Designing a nanobody against a Shouchella response regulator

The surface this nanobody covers is made mostly of beta strands, with a little adjoining loop. It belongs to the target, a LytR/AlgR family response regulator transcription factor from Shouchella, and the sequence used may be just one domain of that protein.

Target sequence: MKIHVSKNRLFVIKRNQMVVISLNELLYIERIGSRSLIQTCTRMVEVNLSLKQISETLPNNFVRSHKSFIINKERIIEINTLNTNTVECVFEGDKSALLTKNNVDILFS

Starting nanobody: DVQLQASGGGSVQAGGSLRLSCVASQNIERFRLLGWYRQVPGSQRERVALILADETDYAGSVEGRFTISRDNAKNSIYLQMNNLKPEDSAVYYCRARYGSTYWGQGTQVTVSS

Modelled complex:
């Protein structure tokens, strides 16, 4: 499985298909076990790539917010404290991702 | 799609204890966020207790009295509530997050003086 970014689209290239994801609609990517879940406004796409591999292909508005998340900082609606070390970034559709407080400054740069 | 079934609510006198249970329709081992929230009529749902990865966190009003736990073999989340007070009366909702957030249907806790 390979990924490629071109013209504001993420191409997920599988053996028998290619999944095309608009980067504008991509909210966050979450690592769960050995897989990564790419969450958009309307769908969730599984890939067997690490967050590091995916992050290397993405433009600067996608940031590693947590060991288990890459977020699209341009799509955050609100940020809520969960505990002393972690905040929750809320996206449309009651979707959310995690941000380590040590990384909160990346949202402002 | 994950379904959560909350139970264990009821009526107790102040100083009493209750244990809430929440059973998930699938394995919860991979869930990064599990929690209990509560709501009184006319107010927003408020956080009570969380398991976030392997750490736990509590609202200040319940710290030292409530304990959240999980049992992955039973696909269950628990809230042990000790030394209950009338202000703990609410509907308690379990929450689990796996890609999306899922909520239980709620269980009523009523604490009388």
């Amino acid at each position: 499985m390979k990924i490629h970014v071109s013209k504001n689209r993420l191409f997920v290239i599988k053996r028998n298909q290619m999944v095309v994801i608009s980067l504008n609609e991509l909210l966050y990517i979450e690592r769960i076990g050995s897989r990564s879940l790419i969450q958009t406004c309307t769908r969730m796409v599984e890939v067997n790539l690490s967050l590091k591999q995916i992050s290397e292909t993405l433009p600067n508005n996608f940031v590693r917010s947590h060991k288990s998340f890459i977020i699209n900082k341009e799509r955050i609606i609100e940020i809520n404290t969960l505990n002393t070390n972690t905040v929750e970034c809320v996206f449309e559709g009651d979707k959310s991702a995690l941000l380590t407080k040590n990384n909160v400054d990346i949202l402002f740069s | 799609d994950v379904q959560l079934q909350a139970s264990g609510g009821g009526s107790v006198q102040a100083g009493g204890s209750l244990r809430l249970s929440c059973v998930a329709s699938q394995n919860i081992e991979r869930f990064r966020l599990l929690g209990w929230y509560r709501q009184v009529p006319g107010s927003q749902r408020e956080r009570v207790a969380l398991i976030l990865a392997d750490e736990t966190d509590y609202a200040g009003s319940v710290e030292g009295r409530f304990t959240i736990s999980r049992d992955n073999a039973k696909n269950s989340i628990y809230l042990q509530m000790n030394n209950l007070k009338p202000e703990d009366s609410a509907v308690y909702y379990c929450r689990a997050r796996y890609g999306s957030t899922y909520w239980g249907q709620g269980t009523q806790v009523t604490v009388s003086s």

None of these binders has been made or tested; all structures and binding effects are predictions. Numbering runs sequentially along each chain and follows no antibody scheme. Each variant is built on the current lead and compared with it. The first lead is the starting nanobody, which has no reliable modelled position on the target.

Q: What is the call on E55R: keep, cut, or indifferent?

A: Cut; predicted binding worsens. The substitution turns a negative side chain in the binder's CDR2 loop into a positive one. Neither version can be placed reliably on the target, so contacts cannot explain the decline.

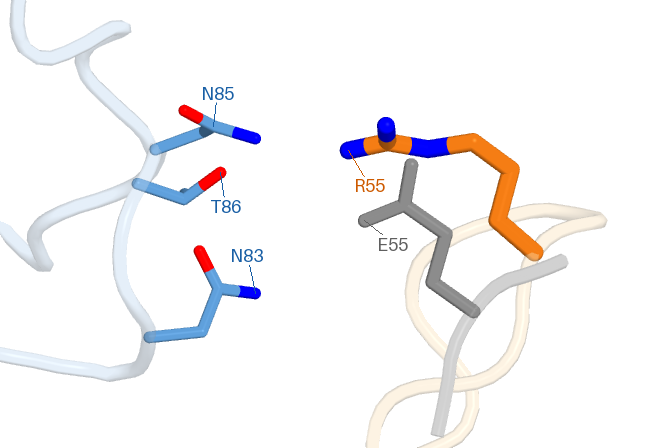
E55R near target Asn83, Asn85 and Thr86, with the old side chain gray, the new one orange and target residues blue. The close-ups each come from a single predicted structure, whose polar contacts are dashed; the text follows the consensus of the predictions, so the two can differ.

Q: Does S100I confer improved recognition of the target?

A: Yes, predicted recognition improves greatly. The binder now adopts a well-defined pose, with Ile100 in CDR3 resting against target Lys95. Lysine has a long hydrocarbon stem beneath its charged tip, which probably suits isoleucine better than small, polar serine. S100I is carried forward.

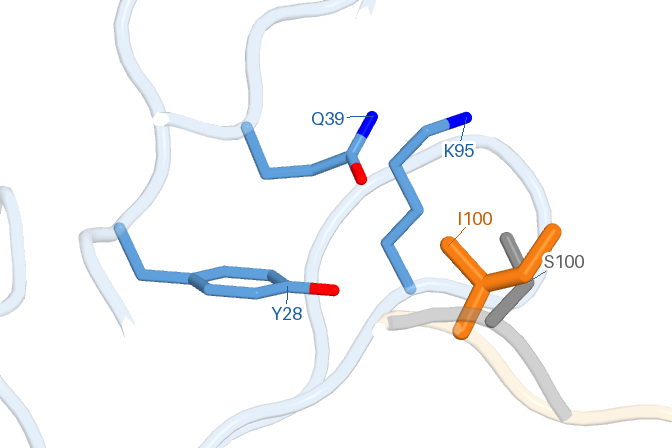
S100I with target Tyr28, Gln39 and Lys95.

Q: Which better describes the D57S variant: a stronger binder than the current lead, or a weaker one?

A: A weaker one, by prediction. In CDR2, Asp57 lies against target Asn83, whereas Ser57 contacts target Leu82 and hydrogen-bonds to its backbone. The pose shifts, and binder Arg30 and Arg47 gain salt bridges to target Glu46 and Glu88, respectively. However, binder Arg32 loses its hold on target Phe69, Leu98 and the Arg31 backbone, which may outweigh the gains.

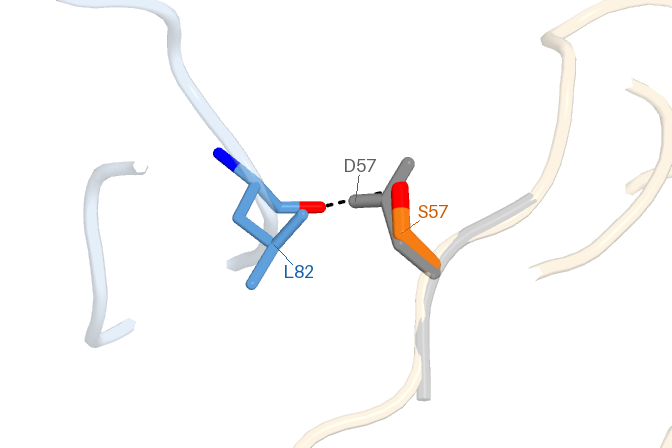
D57S beside target Leu82, with the old binder laid onto the new pose.

Q: True or false: L50N would cost the binder some of its binding.

A: False; predicted binding stays about level. Leu50 in CDR2 packs against target Leu82, while Asn50 hydrogen-bonds to that residue's backbone. Binder Arg97 also gains a hydrogen bond to target Ser96. Polar contacts seem to offset the lost packing, but with no clear gain, Leu50 stays.

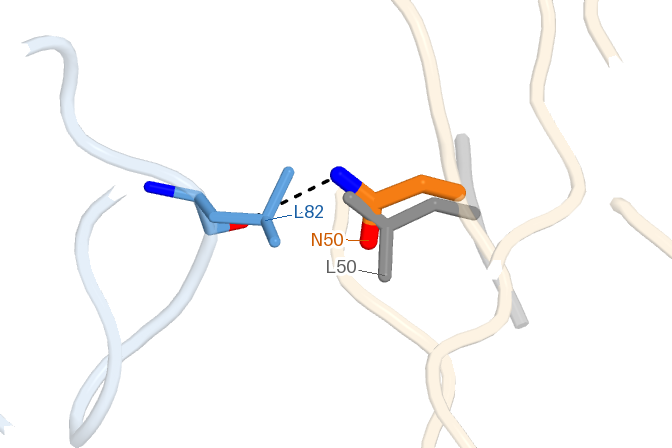
L50N next to target Leu82.

Q: After the G99Y substitution, does binding go down?

A: Yes, it is predicted to go down. This CDR3 position keeps its backbone hydrogen bond to target Tyr28, and the new ring adds contact with target Met44, so the contacts do not explain the loss. Glycine may allow a loop shape that tyrosine strains.

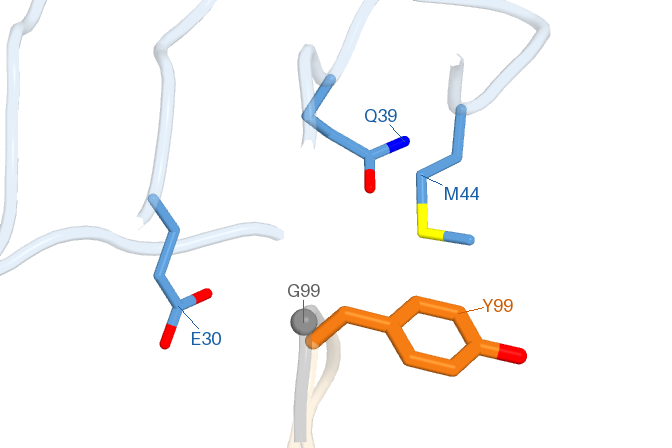
G99Y with target Glu30, Gln39 and Met44.

Q: Does T101N weaken binding?

A: No, it strengthens predicted binding. Thr101 in CDR3 only grazes target Asp94 and Ser96, while Asn101 hydrogen-bonds to Ser96 and the Asp94 backbone. The amide's longer reach probably helps, even though binder Arg32 loses its packing against target Phe69 and Leu98. T101N joins the current lead.

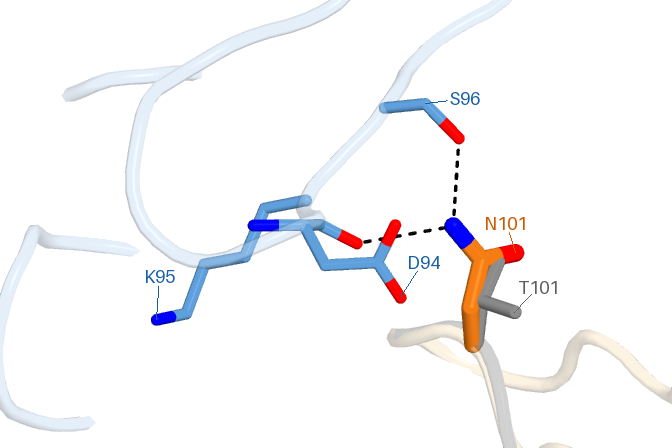
T101N with target Asp94, Lys95 and Ser96.

Q: Keep, cut, or indifferent: which fits Y98D?

A: Cut; modelled binding worsens sharply. Tyr98 in CDR3 leans on target Ile32, a hydrophobic side chain that short, charged aspartate hardly reaches. Binder Ile100 also loses its packing with target Lys95, and binder Asn101 its bond to target Ser96, suggesting that position 98 helps seat the loop.

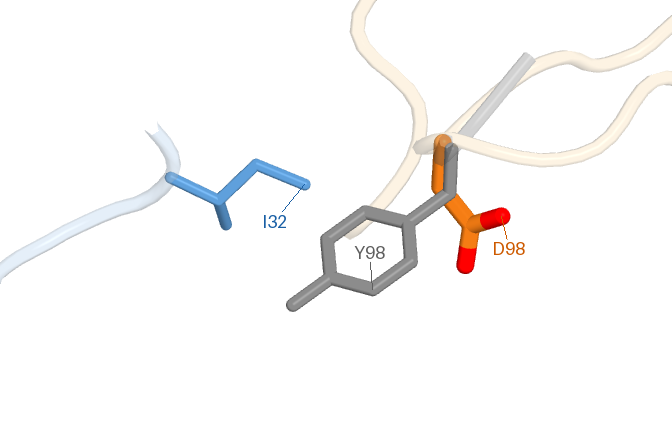
Y98D beside target Ile32.

Q: Does L50F/R97W/Y98F improve recognition of the target?

A: No, predicted recognition is far worse, and no dependable pose remains. In the current lead, binder Leu50 and Tyr98 contact target Leu82 and Ile32, respectively. Arg97 in CDR3 forms a salt bridge with target Glu30, lies against Phe69 and bonds to the Ser96 backbone. Tryptophan cannot make that salt bridge, and the added bulk may crowd the interface, but no single substitution can be blamed.

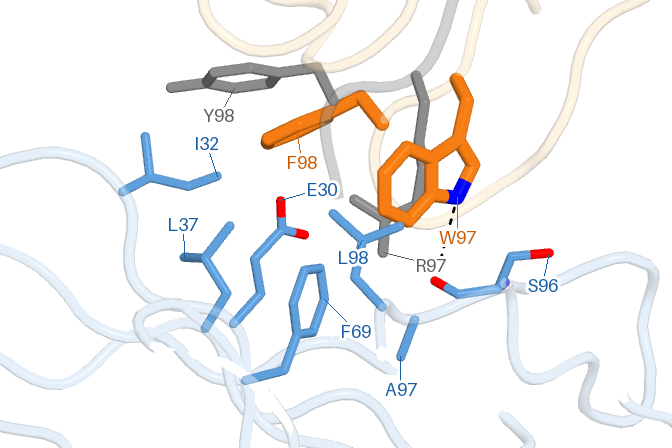
R97W/Y98F with target residues including Glu30, Ile32, Phe69 and Ser96.

Q: Is the I100W variant a stronger binder than the current lead, or a weaker one?

A: A much weaker one, as modelled. Binder Trp100 keeps the contact with target Lys95, reaches Met44 and hydrogen-bonds to Gln39, while binder Arg32 regains target Phe69. These gains leave the result unexplained, although the large ring may be awkward to accommodate. A longer list of contacts need not mean a better design.

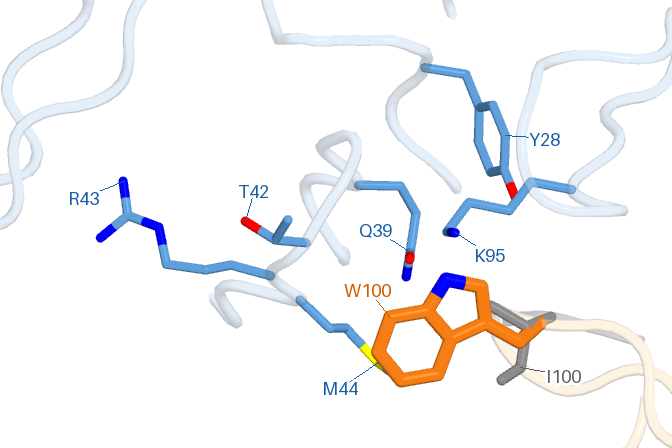
I100W with target residues including Tyr28, Gln39, Met44 and Lys95.

Q: True or false: D57V/R95E/Y98F would cost the binder some binding.

A: True, and the predicted loss is large. Arg95 in CDR3 forms a salt bridge with target Glu88 and a hydrogen bond with Ser96; its glutamate replacement merely brushes target Asp94. The pose is different, with binder Val57 on target Leu82 and Thr86 instead of Asn83, and binder Phe98 leaving target Ile32 to skim Met44. Charge repulsion is a plausible cause, though this variant does not isolate it.

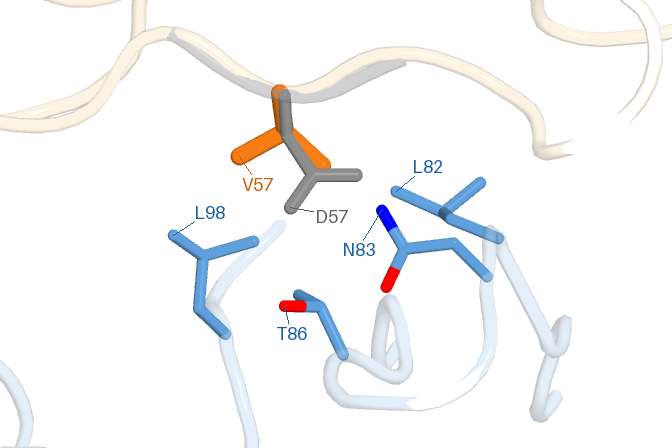
D57V with target Leu82, Asn83, Thr86 and Leu98, the old binder laid onto the new pose.

Q: After I100S, does binding to the target fall?

A: Yes, computed binding falls. Restoring serine removes the packing against target Lys95 and leaves only a glancing contact with target Gln39. Binder Arg47 also loses a hydrogen bond to the target Leu82 backbone. The reversal supports the idea that isoleucine's hydrophobic contact matters.

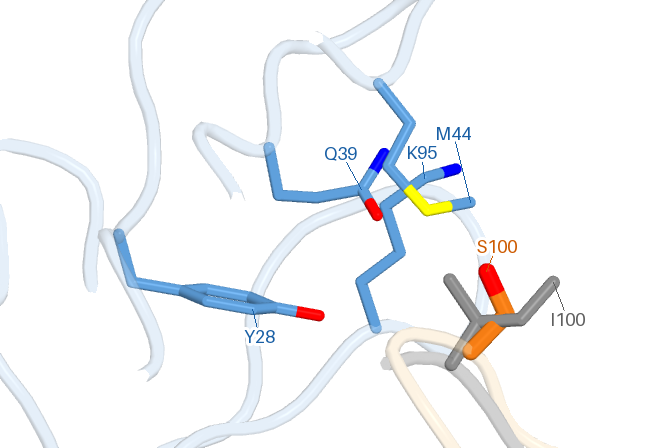
I100S with target Tyr28, Gln39, Met44 and Lys95.

Q: Does L52V weaken binding?

A: Yes, it is expected to. Leu52 in CDR2 sits against target Thr86, whereas Val52 makes only faint contact with target Leu82 and Asn83. Valine is also hydrophobic, but with one carbon fewer it is probably too short to fill the space.

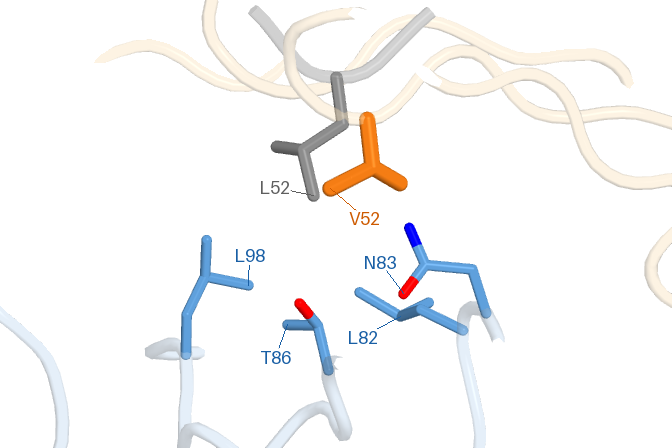
L52V with target Leu82, Asn83, Thr86 and Leu98.

Q: What is the call on L33I/D57S/Y98I: keep, cut, or indifferent?

A: Keep; predicted binding improves. Ile33 in CDR1 lightly touches target Glu88 and Leu98 as well as Leu82, which leucine already grazes. Binder Ser57 retains target Asn83 and adds a hydrogen bond to the Leu82 backbone, and binder Ile98 takes over tyrosine's contact with target Ile32. Binder Arg32 gains packing with target Glu30, Phe69 and Leu98, while binder Arg47 and Asn101 lose their respective bonds to target Leu82 and Ser96.

All three substitutions are carried forward, and the credit cannot be divided. D57S alone is unfavorable in an earlier lead, so it may depend on its neighbors or simply be carried by them.

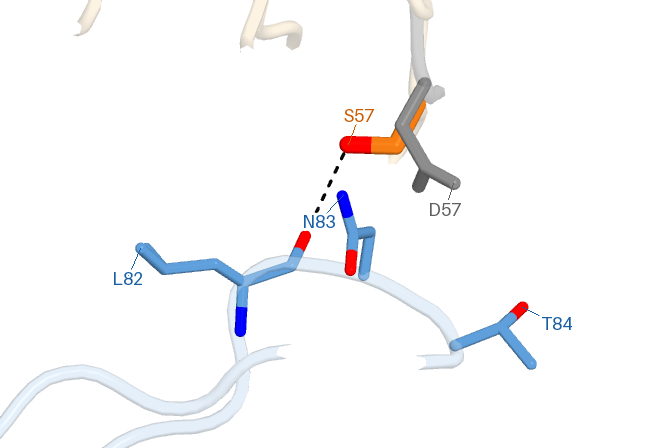
D57S with target Leu82, Asn83 and Thr84.

Q: Does N101D confer improved recognition?

A: No, predicted recognition worsens greatly, and the binder's placement becomes uncertain. Binder Asn101 rests on target Asp94 and hydrogen-bonds to its backbone. Aspartate has nearly the same shape, but it lacks the amide's hydrogen-bond donor and is probably repelled by this acidic patch.

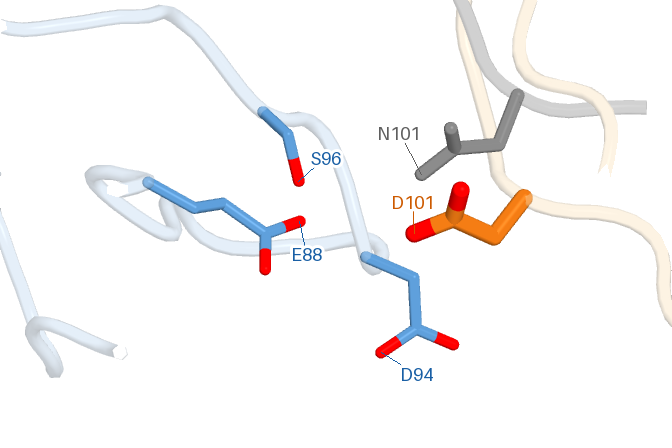
N101D with target Glu88, Asp94 and Ser96.

Q: Which better describes the R95Y variant: stronger than the current lead, or weaker?

A: Far weaker, by prediction, with no trustworthy pose. Binder Arg95 pairs with target Glu88 and hydrogen-bonds to target Ser96. Tyrosine can form hydrogen bonds but is uncharged, which suggests that the salt bridge is an important anchor.

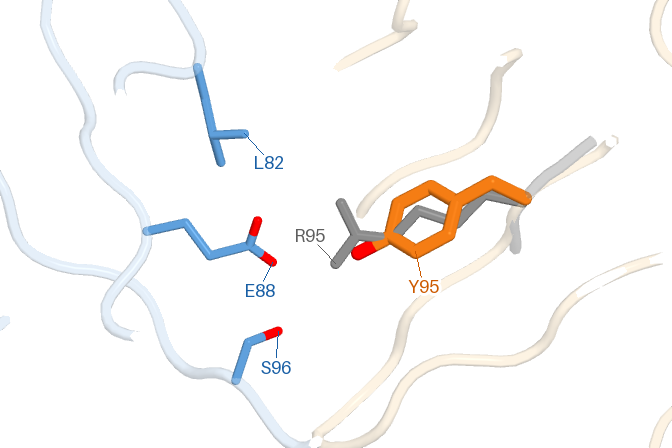
R95Y with target Leu82, Glu88 and Ser96, the variant laid onto the earlier design's pose.

Q: True or false: E29L/E55D/R97Y would cost the binder some binding.

A: False; predicted binding is roughly retained. Position 29 in CDR1 has no stable contact either way, and binder position 55 still only brushes target Asn83. Binder Tyr97 gives up the salt bridge to target Glu30 and a hydrogen bond to Ser96, but packs against Phe69 and Ser96 and keeps the bond to the Ser96 backbone.

Elsewhere, binder Arg47 gains a bond to the target Thr81 backbone, binder Arg32 loses target Leu98, and binder Arg95 loses its bond to target Ser96. The trades appear to balance, and the current lead stands.

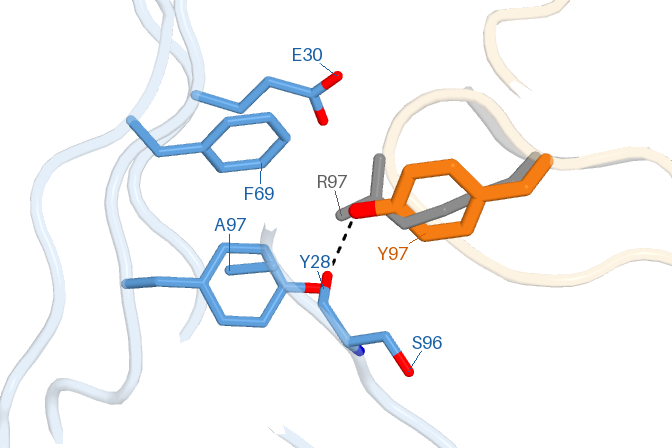
R97Y with target Tyr28, Glu30, Phe69, Ser96 and Ala97.

Q: After N101I, does binding go down?

A: Yes, predicted binding drops steeply, and the pose is no longer well defined. Isoleucine's side chain cannot replace the hydrogen bond from binder Asn101 to the target Asp94 backbone, and a hydrophobic group probably suits this polar spot poorly.

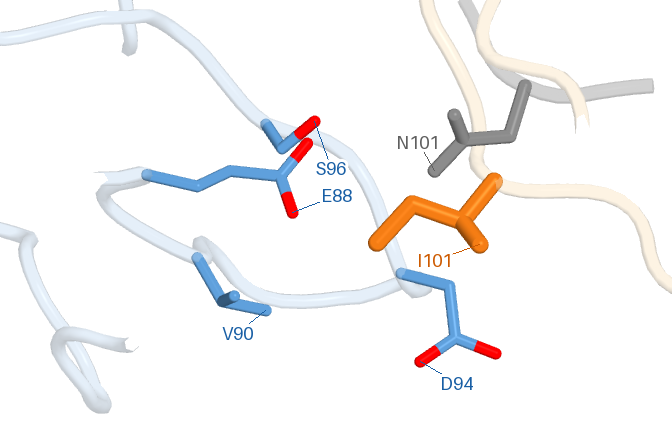
N101I with target Glu88, Val90, Asp94 and Ser96.

The best design overall carries L33I/D57S/Y98I/S100I/T101N. It is predicted to bind far better than the starting nanobody, through a confidently modelled interface.

Final sequence: DVQLQASGGGSVQAGGSLRLSCVASQNIERFRILGWYRQVPGSQRERVALILADETSYAGSVEGRFTISRDNAKNSIYLQMNNLKPEDSAVYYCRARIGINYWGQGTQVTVSS

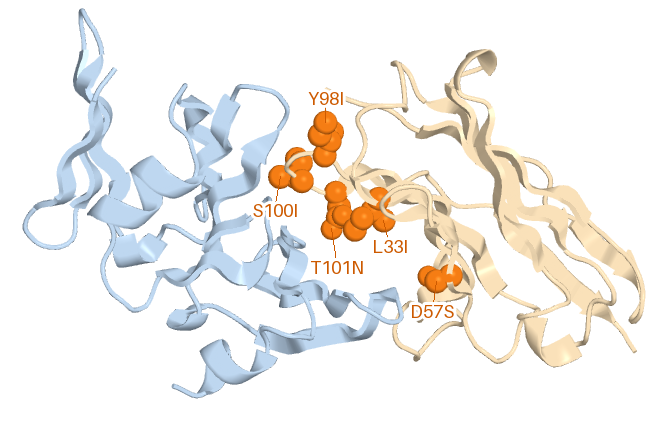
The whole final complex, with the target pale blue, the binder pale orange and side chains that differ from the start as orange spheres.

Against this target, the predictions favor a CDR3 that combines charge pairing with closely fitted packing. Binder position 95 calls for arginine opposite target Glu88, and position 101 for a neutral amide at the target Asp94 backbone. Position 98 suits isoleucine or tyrosine against target Ile32, and position 100 a medium-sized hydrophobic side chain against target Lys95. Binder Gly99 bonds through its backbone to target Tyr28 and Glu30. Binder Arg97 spans target Glu30, Phe69 and Ser96, although tyrosine is tolerated there in one combination.

In CDR2, the predictions favor leucine's reach at position 52, over target Leu82 and Thr86. Binder position 50 accepts leucine or asparagine beside target Leu82, while binder Ser57 is supported only alongside L33I/Y98I. Arg32 in CDR1 engages target Glu30, Arg31, Ser68, Phe69 and Leu98, and framework Trp103 bonds to target Asp94, though no variant probes either binder residue.

The predictions argue against acidic side chains at binder positions 98 and 101, a hydrophobic one at 101, bulky rings at 99 and 100, smaller residues at 52 and 100, and giving up the positive charge at 95.